# Fitting a minibinder to bacterial GrpE

The binder covers a patch of GrpE where two helices offer aromatic and aliphatic side chains among charged ones, and it reaches across to neighboring strands rich in glutamate. The binder is a 64-residue miniprotein that makes contact mainly through two helices of its own. All structures and binding outcomes here are computed, and none is measured.

Target sequence: MAEEIKEESQNKEEQNSVSDCEKQRDEYLDGWKRAKADLINYKRDESRRFEAIVKFANEAIVKDLITVLDSFDLALVTLGGEEDSKTQKGLYLIRRQLEDIMKLSGLERVIVSVGQPFDPGLQEAVAEVESDKAPGTIVEEVENGYTLHGKLIRPARVKVAK

Starting binder: SREREREIEIARSDFRKYAKAIEPSGWENLKEAQLDFYREVWGFSDEDVRELRRKTDEIIRELQ

Predicted starting complex, target first:
Amino acid sequence: MAEEIKEESQNKEEQNSVSDCEKQRDEYLDGWKRAKADLINYKRDESRRFEAIVKFANEAIVKDLITVLDSFDLALVTLGGEEDSKTQKGLYLIRRQLEDIMKLSGLERVIVSVGQPFDPGLQEAVAEVESDKAPGTIVEEVENGYTLHGKLIRPARVKVAK
Amino acid sequence: SREREREIEIARSDFRKYAKAIEPSGWENLKEAQLDFYREVWGFSDEDVRELRRKTDEIIRELQ
Repeated sequence: MAEEIKEESQNKEEQNSVSDCEKQRDEYLDGWKRAKADLINYKRDESRRFEAIVKFANEAIVKDLITVLDSFDLALVTLGGEEDSKTQKGLYLIRRQLEDIMKLSGLERVIVSVGQPFDPGLQEAVAEVESDKAPGTIVEEVENGYTLHGKLIRPARVKVAK
Repeated sequence: SREREREIEIARSDFRKYAKAIEPSGWENLKEAQLDFYREVWGFSDEDVRELRRKTDEIIRELQ
């Protein structure tokens, strides 16, 4: 009777001690797994952040240089006479060379196709005009649009059919 | 290629915008400057140059 009670009490305490140890082990294992997952997520997020910094470090100067491209476009139109063919060719070459250099840094032109539906994700409608085209169809591109590494930094400006 | 197709579309878009804003007497000079650029800088083949010329001539006919 007394020995049996002592042995039963000792077995119960031993089972509780093993159960507490296994519970604590499982808690530490879960914590370790969570910490490992957090580290993996942190490393991935940090890599994405560094990629974005590199890709967009020059965004401000790229936006400013786009206005220089616009100024060349204006100059080309202003010098459209036959007598200035060498000057016009030189300006065209410089304007294109500048855009090609910026393309090496991730600049891309927004493609605008006359006769296609207006795309508000990449384009800005600046006027609605009378046309025989369906309403919302692009009639004219009036200003170039650009992306930098796929990010829209200036929408193309278009006229659309009403 | 996809890149060359994009450049041809950019070239057509730019030519249309410039041509609408300048006197018709300047259209041939603009066209030749564009063709020279793509031949000399982008290394367009004779075939690509002919295609761009044809598409640019289409715009000229449309604007006349």

Each round changes the running best, initially the starting binder, and is compared with it. Changes carry forward only when the variant becomes the new running best.

## Round 1: K20→H

K20, in the binder's first helix, forms a salt bridge with target E140. What happens to binding when the binder carries K20→H?

Prediction: Binding probably deteriorates sharply. H20 rests against E140 without the bridge. Histidine is shorter and mostly neutral, so the lost charge pairing may be the cost in this design.

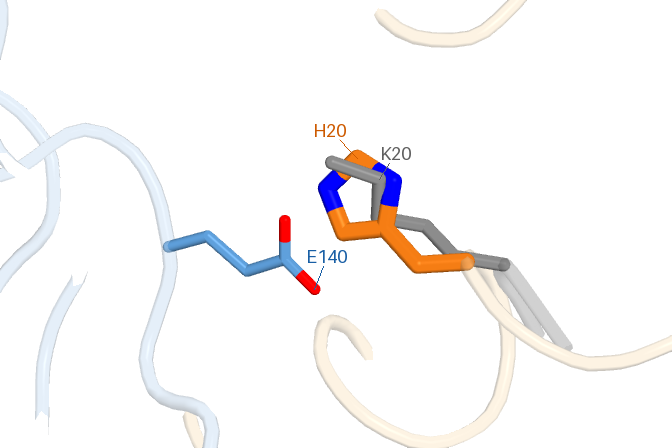
K20→H beside target E140, with the old side chain gray, the new one orange and target residues blue, as in all close-ups. Throughout, dashed lines are the polar contacts of just the one model drawn; a bond that most other predictions lack is treated as absent in the text.

## Round 2: S13→N/K17→R

In the first helix, S13 hydrogen-bonds to target E141. Binder K17 bridges to the same glutamate, hydrogen-bonds to target N144 and lies near target R109. Does the S13→N/K17→R variant bind more tightly than the running best?

Prediction: No, far less tightly. The binder cannot be placed reliably. Two larger side chains may crowd this polar spot, but their effects cannot be separated.

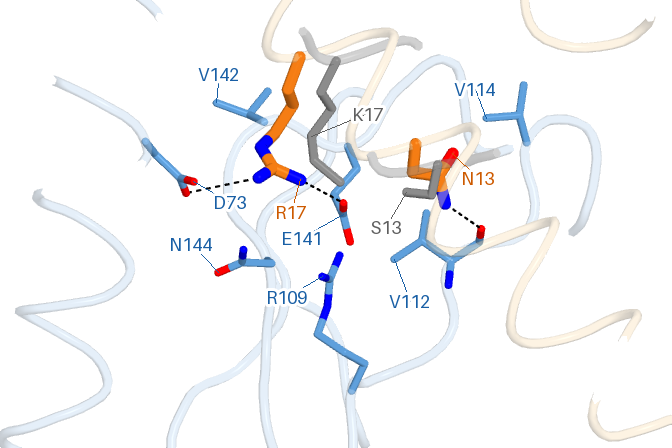
S13→N/K17→R with target R109, E141 and N144.

## Round 3: Q34→F

Q34, in the binder's second helix, lies against target Y92. Any binding penalty from Q34→F?

Prediction: None; it's a bonus, and this becomes the running best. F34 also lies against Y92, and an aromatic ring probably suits that neighbor better than a polar amide. The binder shifts as well: its D14 gains a hydrogen bond to Y92, and its K17 moves away from target R109 and E141.

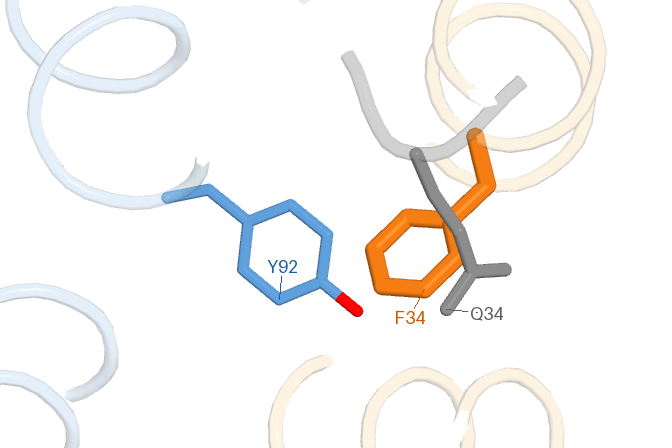
Q34→F beside target Y92.

## Round 4: K17→R

Binder K17 now touches target V77, bridges to D73 and hydrogen-bonds to N144. How would binding shift if the binder took on K17→R?

Prediction: It would likely weaken. R17 keeps the bridge and hydrogen bond, but sits close to target R95 and R109. Its broader charged group may meet more repulsion there than lysine does.

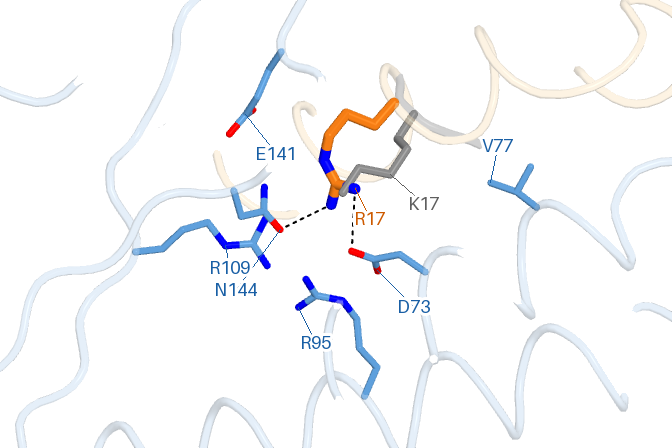
K17→R among target D73, R95, R109 and N144.

## Round 5: Y18→A/N29→R

Y18, in the first helix, hydrogen-bonds to target D73 and nestles against L76, V77 and Y92. Binder N29, in the second, has no lasting partner. What happens to binding with Y18→A/N29→R?

Prediction: Binding probably deteriorates severely. No dependable arrangement of the complex emerges. Removing the well-connected ring is the likelier cause, though the arginine may contribute.

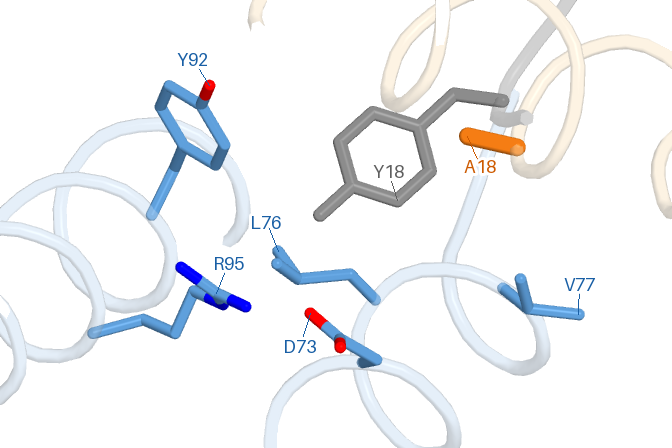
Y18→A with target D73, L76, V77 and Y92.

## Round 6: K20→H/A33→W

Binder K20 still bridges to target E140, while A33, in the second helix, makes no consistent contact. Does the K20→H/A33→W variant bind more tightly than the running best?

Prediction: Yes, more tightly, and both changes carry forward. W33 spreads over target L76, S85, Q88, K89 and Y92 and hydrogen-bonds to Q88; H20 leans on E140. Since K20→H alone fared badly, the newly covered surface is the likelier source of the gain, although that earlier test used a different background.

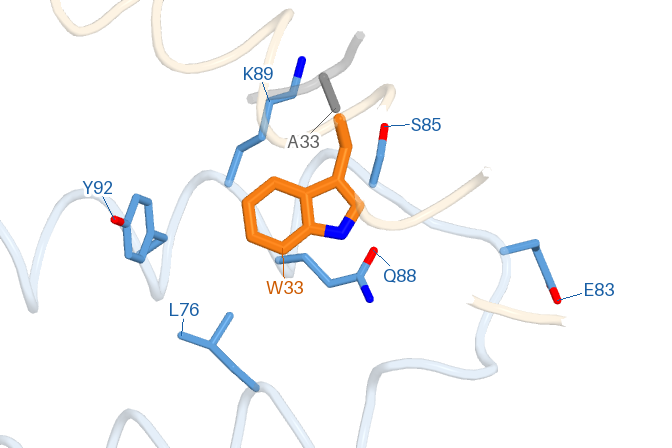
A33→W with target L76, S85, Q88, K89 and Y92.

## Round 7: E40→Y

E40, in the second helix, only grazes target K89. Any binding penalty from E40→Y?

Prediction: Yes, a penalty. Y40 finds no lasting partner, and binder D36 loses its bridge to K89. Negative charge near that lysine may be more useful than a ring with nothing to rest on.

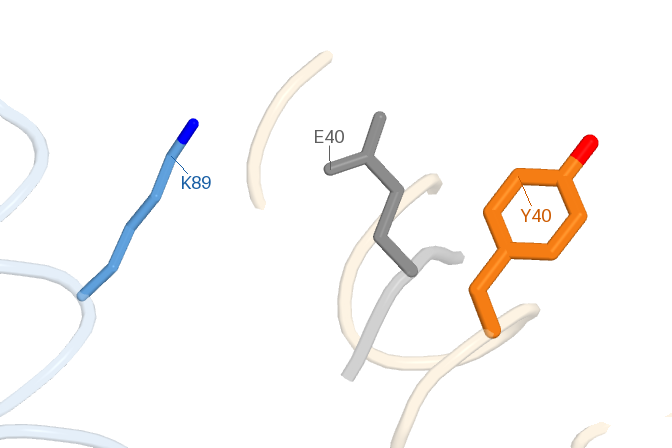
E40→Y near target K89.

## Round 8: Y18→F

Binder Y18 hydrogen-bonds to target D73 and lies against it, L76 and Y92. How would binding shift with Y18→F?

Prediction: It would likely weaken. F18 contacts target L76, V77 and Y92 but has no hydroxyl for D73, and binder K17 switches its bridge from D73 to target E141. The hydroxyl seems to help organize this polar cluster.

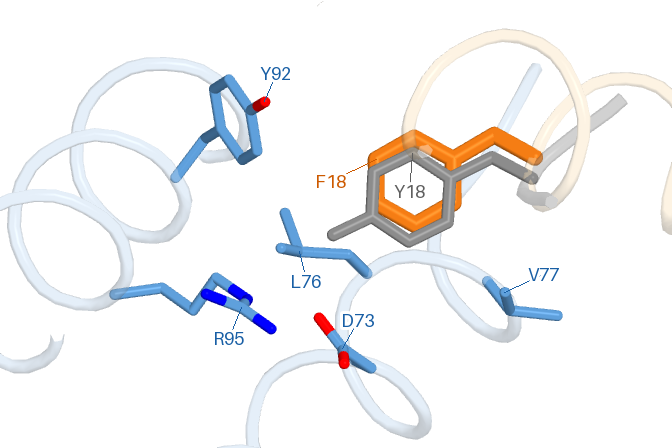
Y18→F with target D73, L76, V77 and Y92.

## Round 9: F34→Y

Binder F34 rests on target Y92. What happens to binding when the binder carries F34→Y?

Prediction: Binding probably deteriorates sharply. Y34 keeps the contact and adds a hydrogen bond to Y92, but binder I22 and W33 lose touch with target V77 and L76, respectively. Accommodating the hydroxyl may disturb nearby packing, though the contacts hardly explain so large a drop.

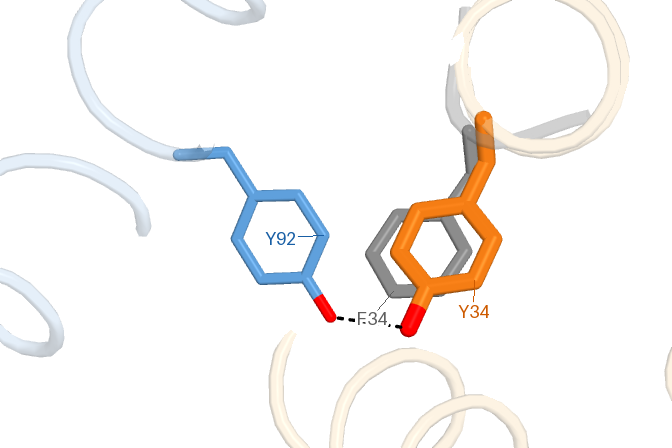
F34→Y beside target Y92.

## Round 10: R6→H

R6, early in the first helix, bridges to target E108, hydrogen-bonds to the R109 backbone and touches I111. Does the R6→H variant bind more tightly than the running best?

Prediction: No, about as tightly, so R6 stays. H6 retains only the I111 contact. The arginine's polar links may add little because water competes for them at this edge.

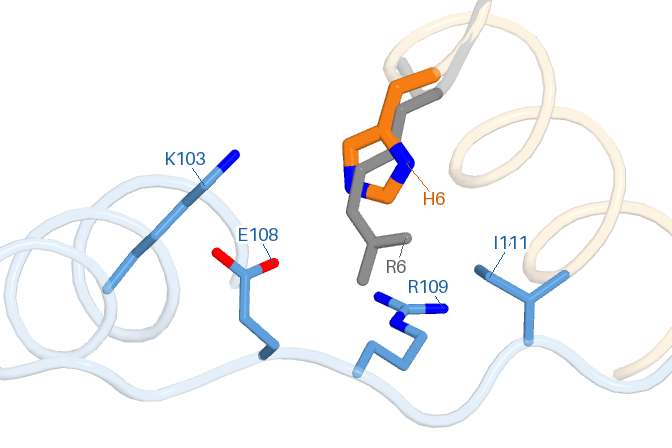
R6→H with target E108, R109 and I111.

## Round 11: K17→G

Binder K17 bridges to target D73, hydrogen-bonds to N144 and sits near R95. Any binding penalty from K17→G?

Prediction: Yes, a penalty. G17 makes no lasting contact. Losing the lysine's polar links probably outweighs any relief from repulsion, and glycine may also loosen the helix.

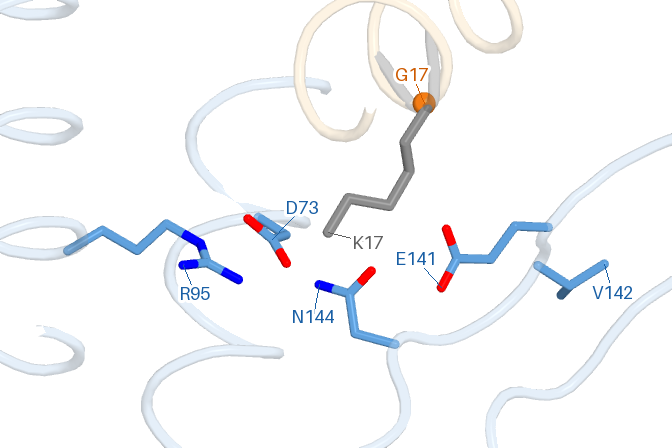
K17→G with target D73, R95 and N144.

## Round 12: E7→Q/K17→A

E7, in the first helix, bridges to target R96 while lying near the like-charged D100. Binder K17 links target D73 and N144. How would binding shift with E7→Q/K17→A?

Prediction: It would likely weaken. Q7 merely brushes R96 and D100, and A17 has no regular partner. Alanine favors helices, so missing polar contacts look a better explanation than flexibility, but either change could be responsible.

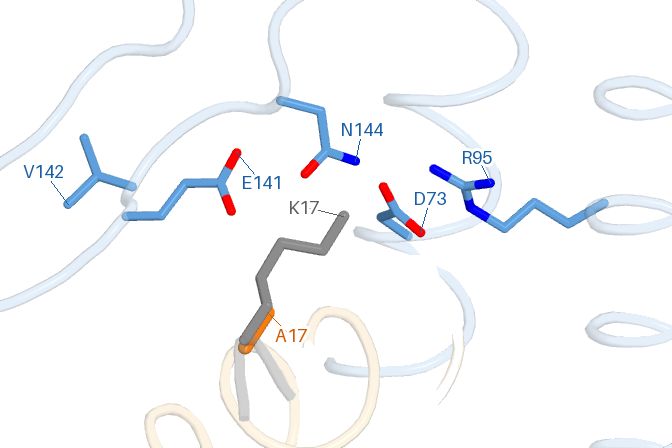
K17→A with target D73, R95 and N144.

## Round 13: W33→D

Binder W33 covers target L76, S85, Q88, K89 and Y92, with a hydrogen bond to Q88. What happens to binding with W33→D?

Prediction: Binding probably deteriorates. D33 just skims S85 and forms no bridge to K89. A small charged group apparently cannot replace the broad ring, which supports tryptophan's part in the round 6 gain.

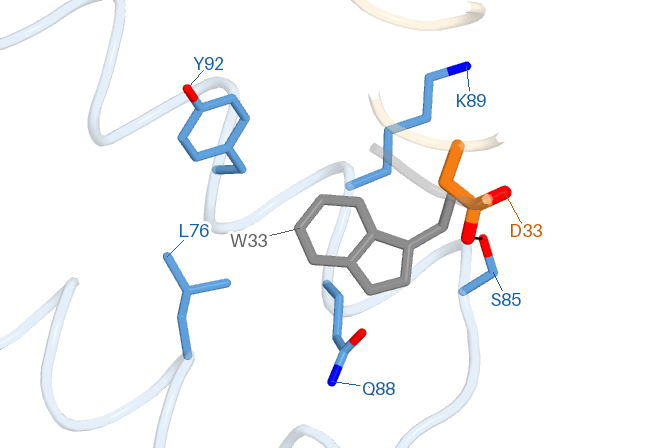
W33→D with target L76, S85, Q88, K89 and Y92.

## Round 14: R6→D/D36→Y

Binder R6 contacts target E108, R109 and I111, and D36, in the second helix, bridges to target K89. Does the R6→D/D36→Y variant bind more tightly than the running best?

Prediction: No, less tightly. D6 scarcely reaches I111, and Y36 only grazes K89. Because histidine was tolerated at position 6, the lost K89 bridge is a plausible cause, but so is placing an acid near E108.

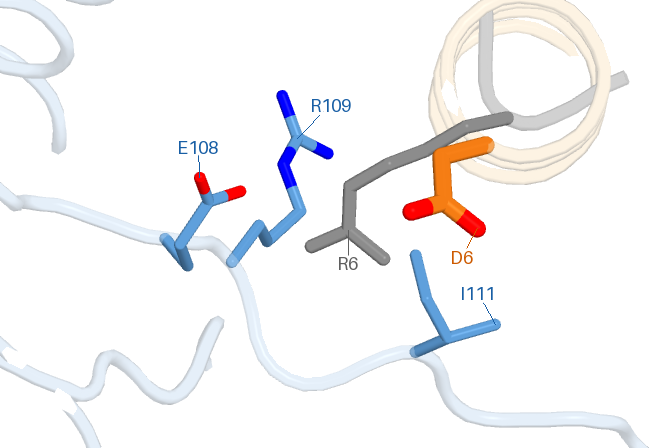
R6→D with target E108, R109 and I111.

## Round 15: D14→S/F34→Y

D14, in the first helix, bridges to target R109 and both touches and hydrogen-bonds to Y92. Binder F34 also rests on Y92. Any binding penalty from D14→S/F34→Y?

Prediction: Yes, a heavy penalty. The binder's placement becomes uncertain. Serine cannot supply the salt bridge, but F34→Y alone already carried a large predicted cost, so serine's share is unknown.

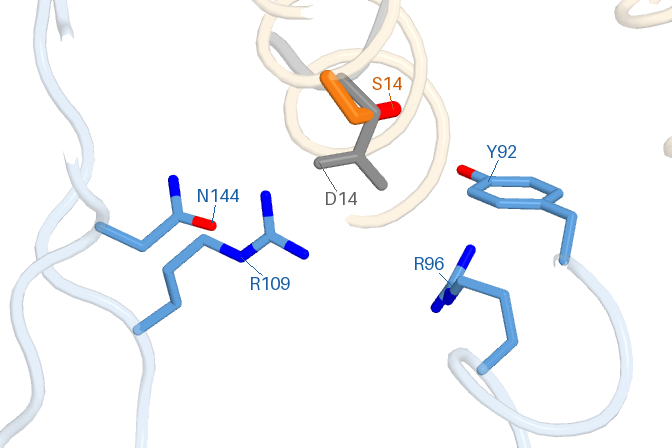
D14→S near target Y92 and R109, with the variant laid onto the earlier design's pose.

## Round 16: R6→Q

Binder R6 pairs with target E108 and also contacts R109 and I111. How would binding shift with R6→Q?

Prediction: It would probably not shift, so R6 stays. Q6 gives up those contacts and only brushes target K103. As with histidine, this suggests the position contributes less than its contacts imply.

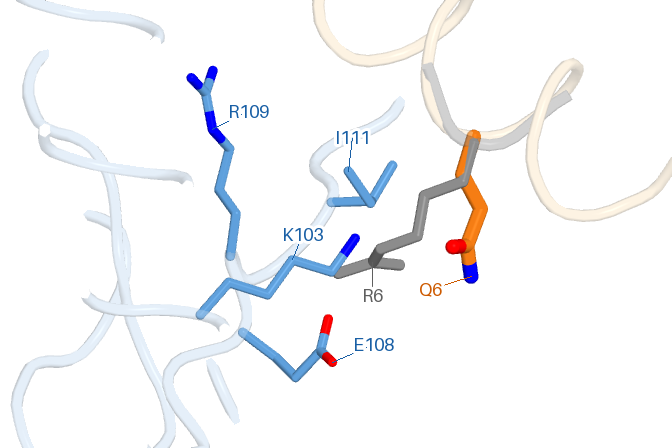
R6→Q with target K103, E108, R109 and I111.

## Round 17: D14→Y

Binder D14 links target Y92 and R109. What happens to binding when the binder carries D14→Y?

Prediction: Binding probably deteriorates severely. The complex has no convincing modelled arrangement. Tyrosine removes a negative charge from an arginine-rich spot and may be too bulky for it.

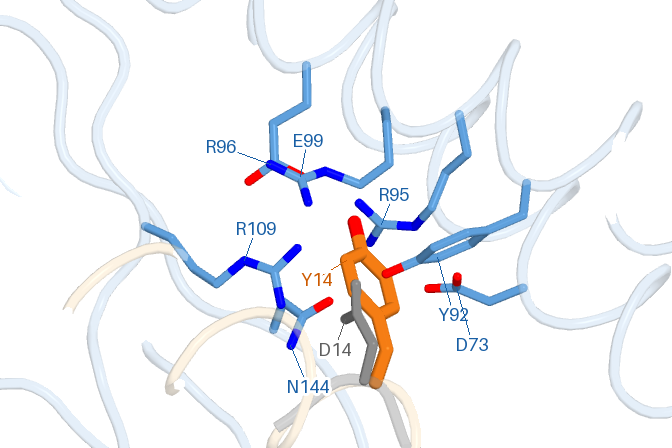
D14→Y near target Y92, R95, R96 and R109, with the variant laid onto the earlier design's pose.

## Round 18: F37→Q

F37, in the second helix, lies against target K89, Y92, L93 and R96. Does the F37→Q variant bind more tightly than the running best?

Prediction: No, far less tightly. Q37 keeps only L93 and the binder shifts, breaking the bridges from its E7 and K17 to target R96 and D73. The ring probably anchors the helix on a nonpolar surface that includes the stems of the lysine and arginine.

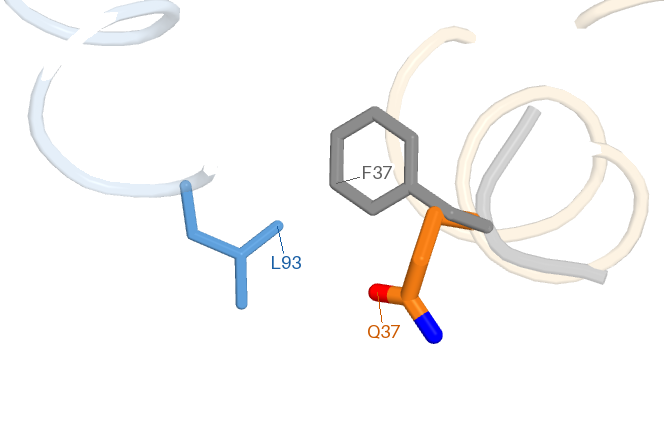
F37→Q beside target L93, with the old binder laid onto the new pose.

## The best design

The overall best comes from round 6 and carries K20→H/A33→W/Q34→F. It is predicted to bind far better than the starting binder, and its interface is modelled with confidence.

Final binder: SREREREIEIARSDFRKYAHAIEPSGWENLKEWFLDFYREVWGFSDEDVRELRRKTDEIIRELQ

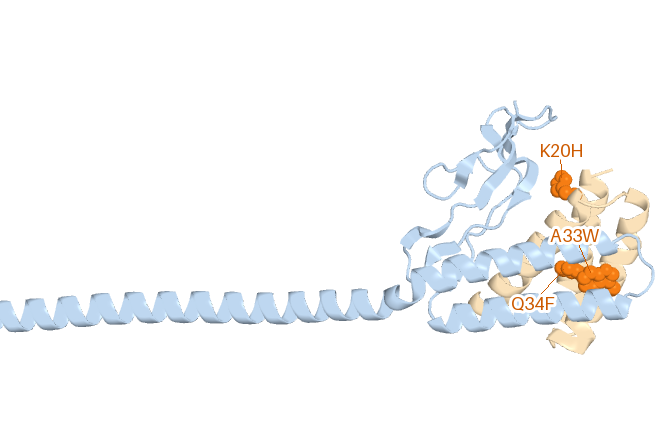
The final complex, with GrpE pale blue, the binder pale orange and the side chains that differ from the start as orange spheres.

## What GrpE wants from a binder

The predictions favor an aromatic cluster around target Y92. That means tryptophan at binder position 33, phenylalanine at 34 and 37, and tyrosine at 18, whose hydroxyl reaches target D73.

Around those rings, they favor well-fitted charges: aspartate at binder position 14 for target R109, and lysine at 17 for target D73 and N144. Binder E40 is also worth keeping, as perhaps are E7 and D36, which were changed only alongside other residues. Position 6 accepts arginine, histidine or glutamine about equally. Histidine at 20 comes along with W33 and shows no predicted benefit of its own.

The predictions argue against a hydroxyl on the ring at 34, polar replacements for the rings at 33 and 37, tyrosine at 14 or 40, and arginine or glycine at 17. An extra hydrogen bond does not guarantee better predicted binding here, and how well a side chain fits the surface around target Y92 appears to be the better guide.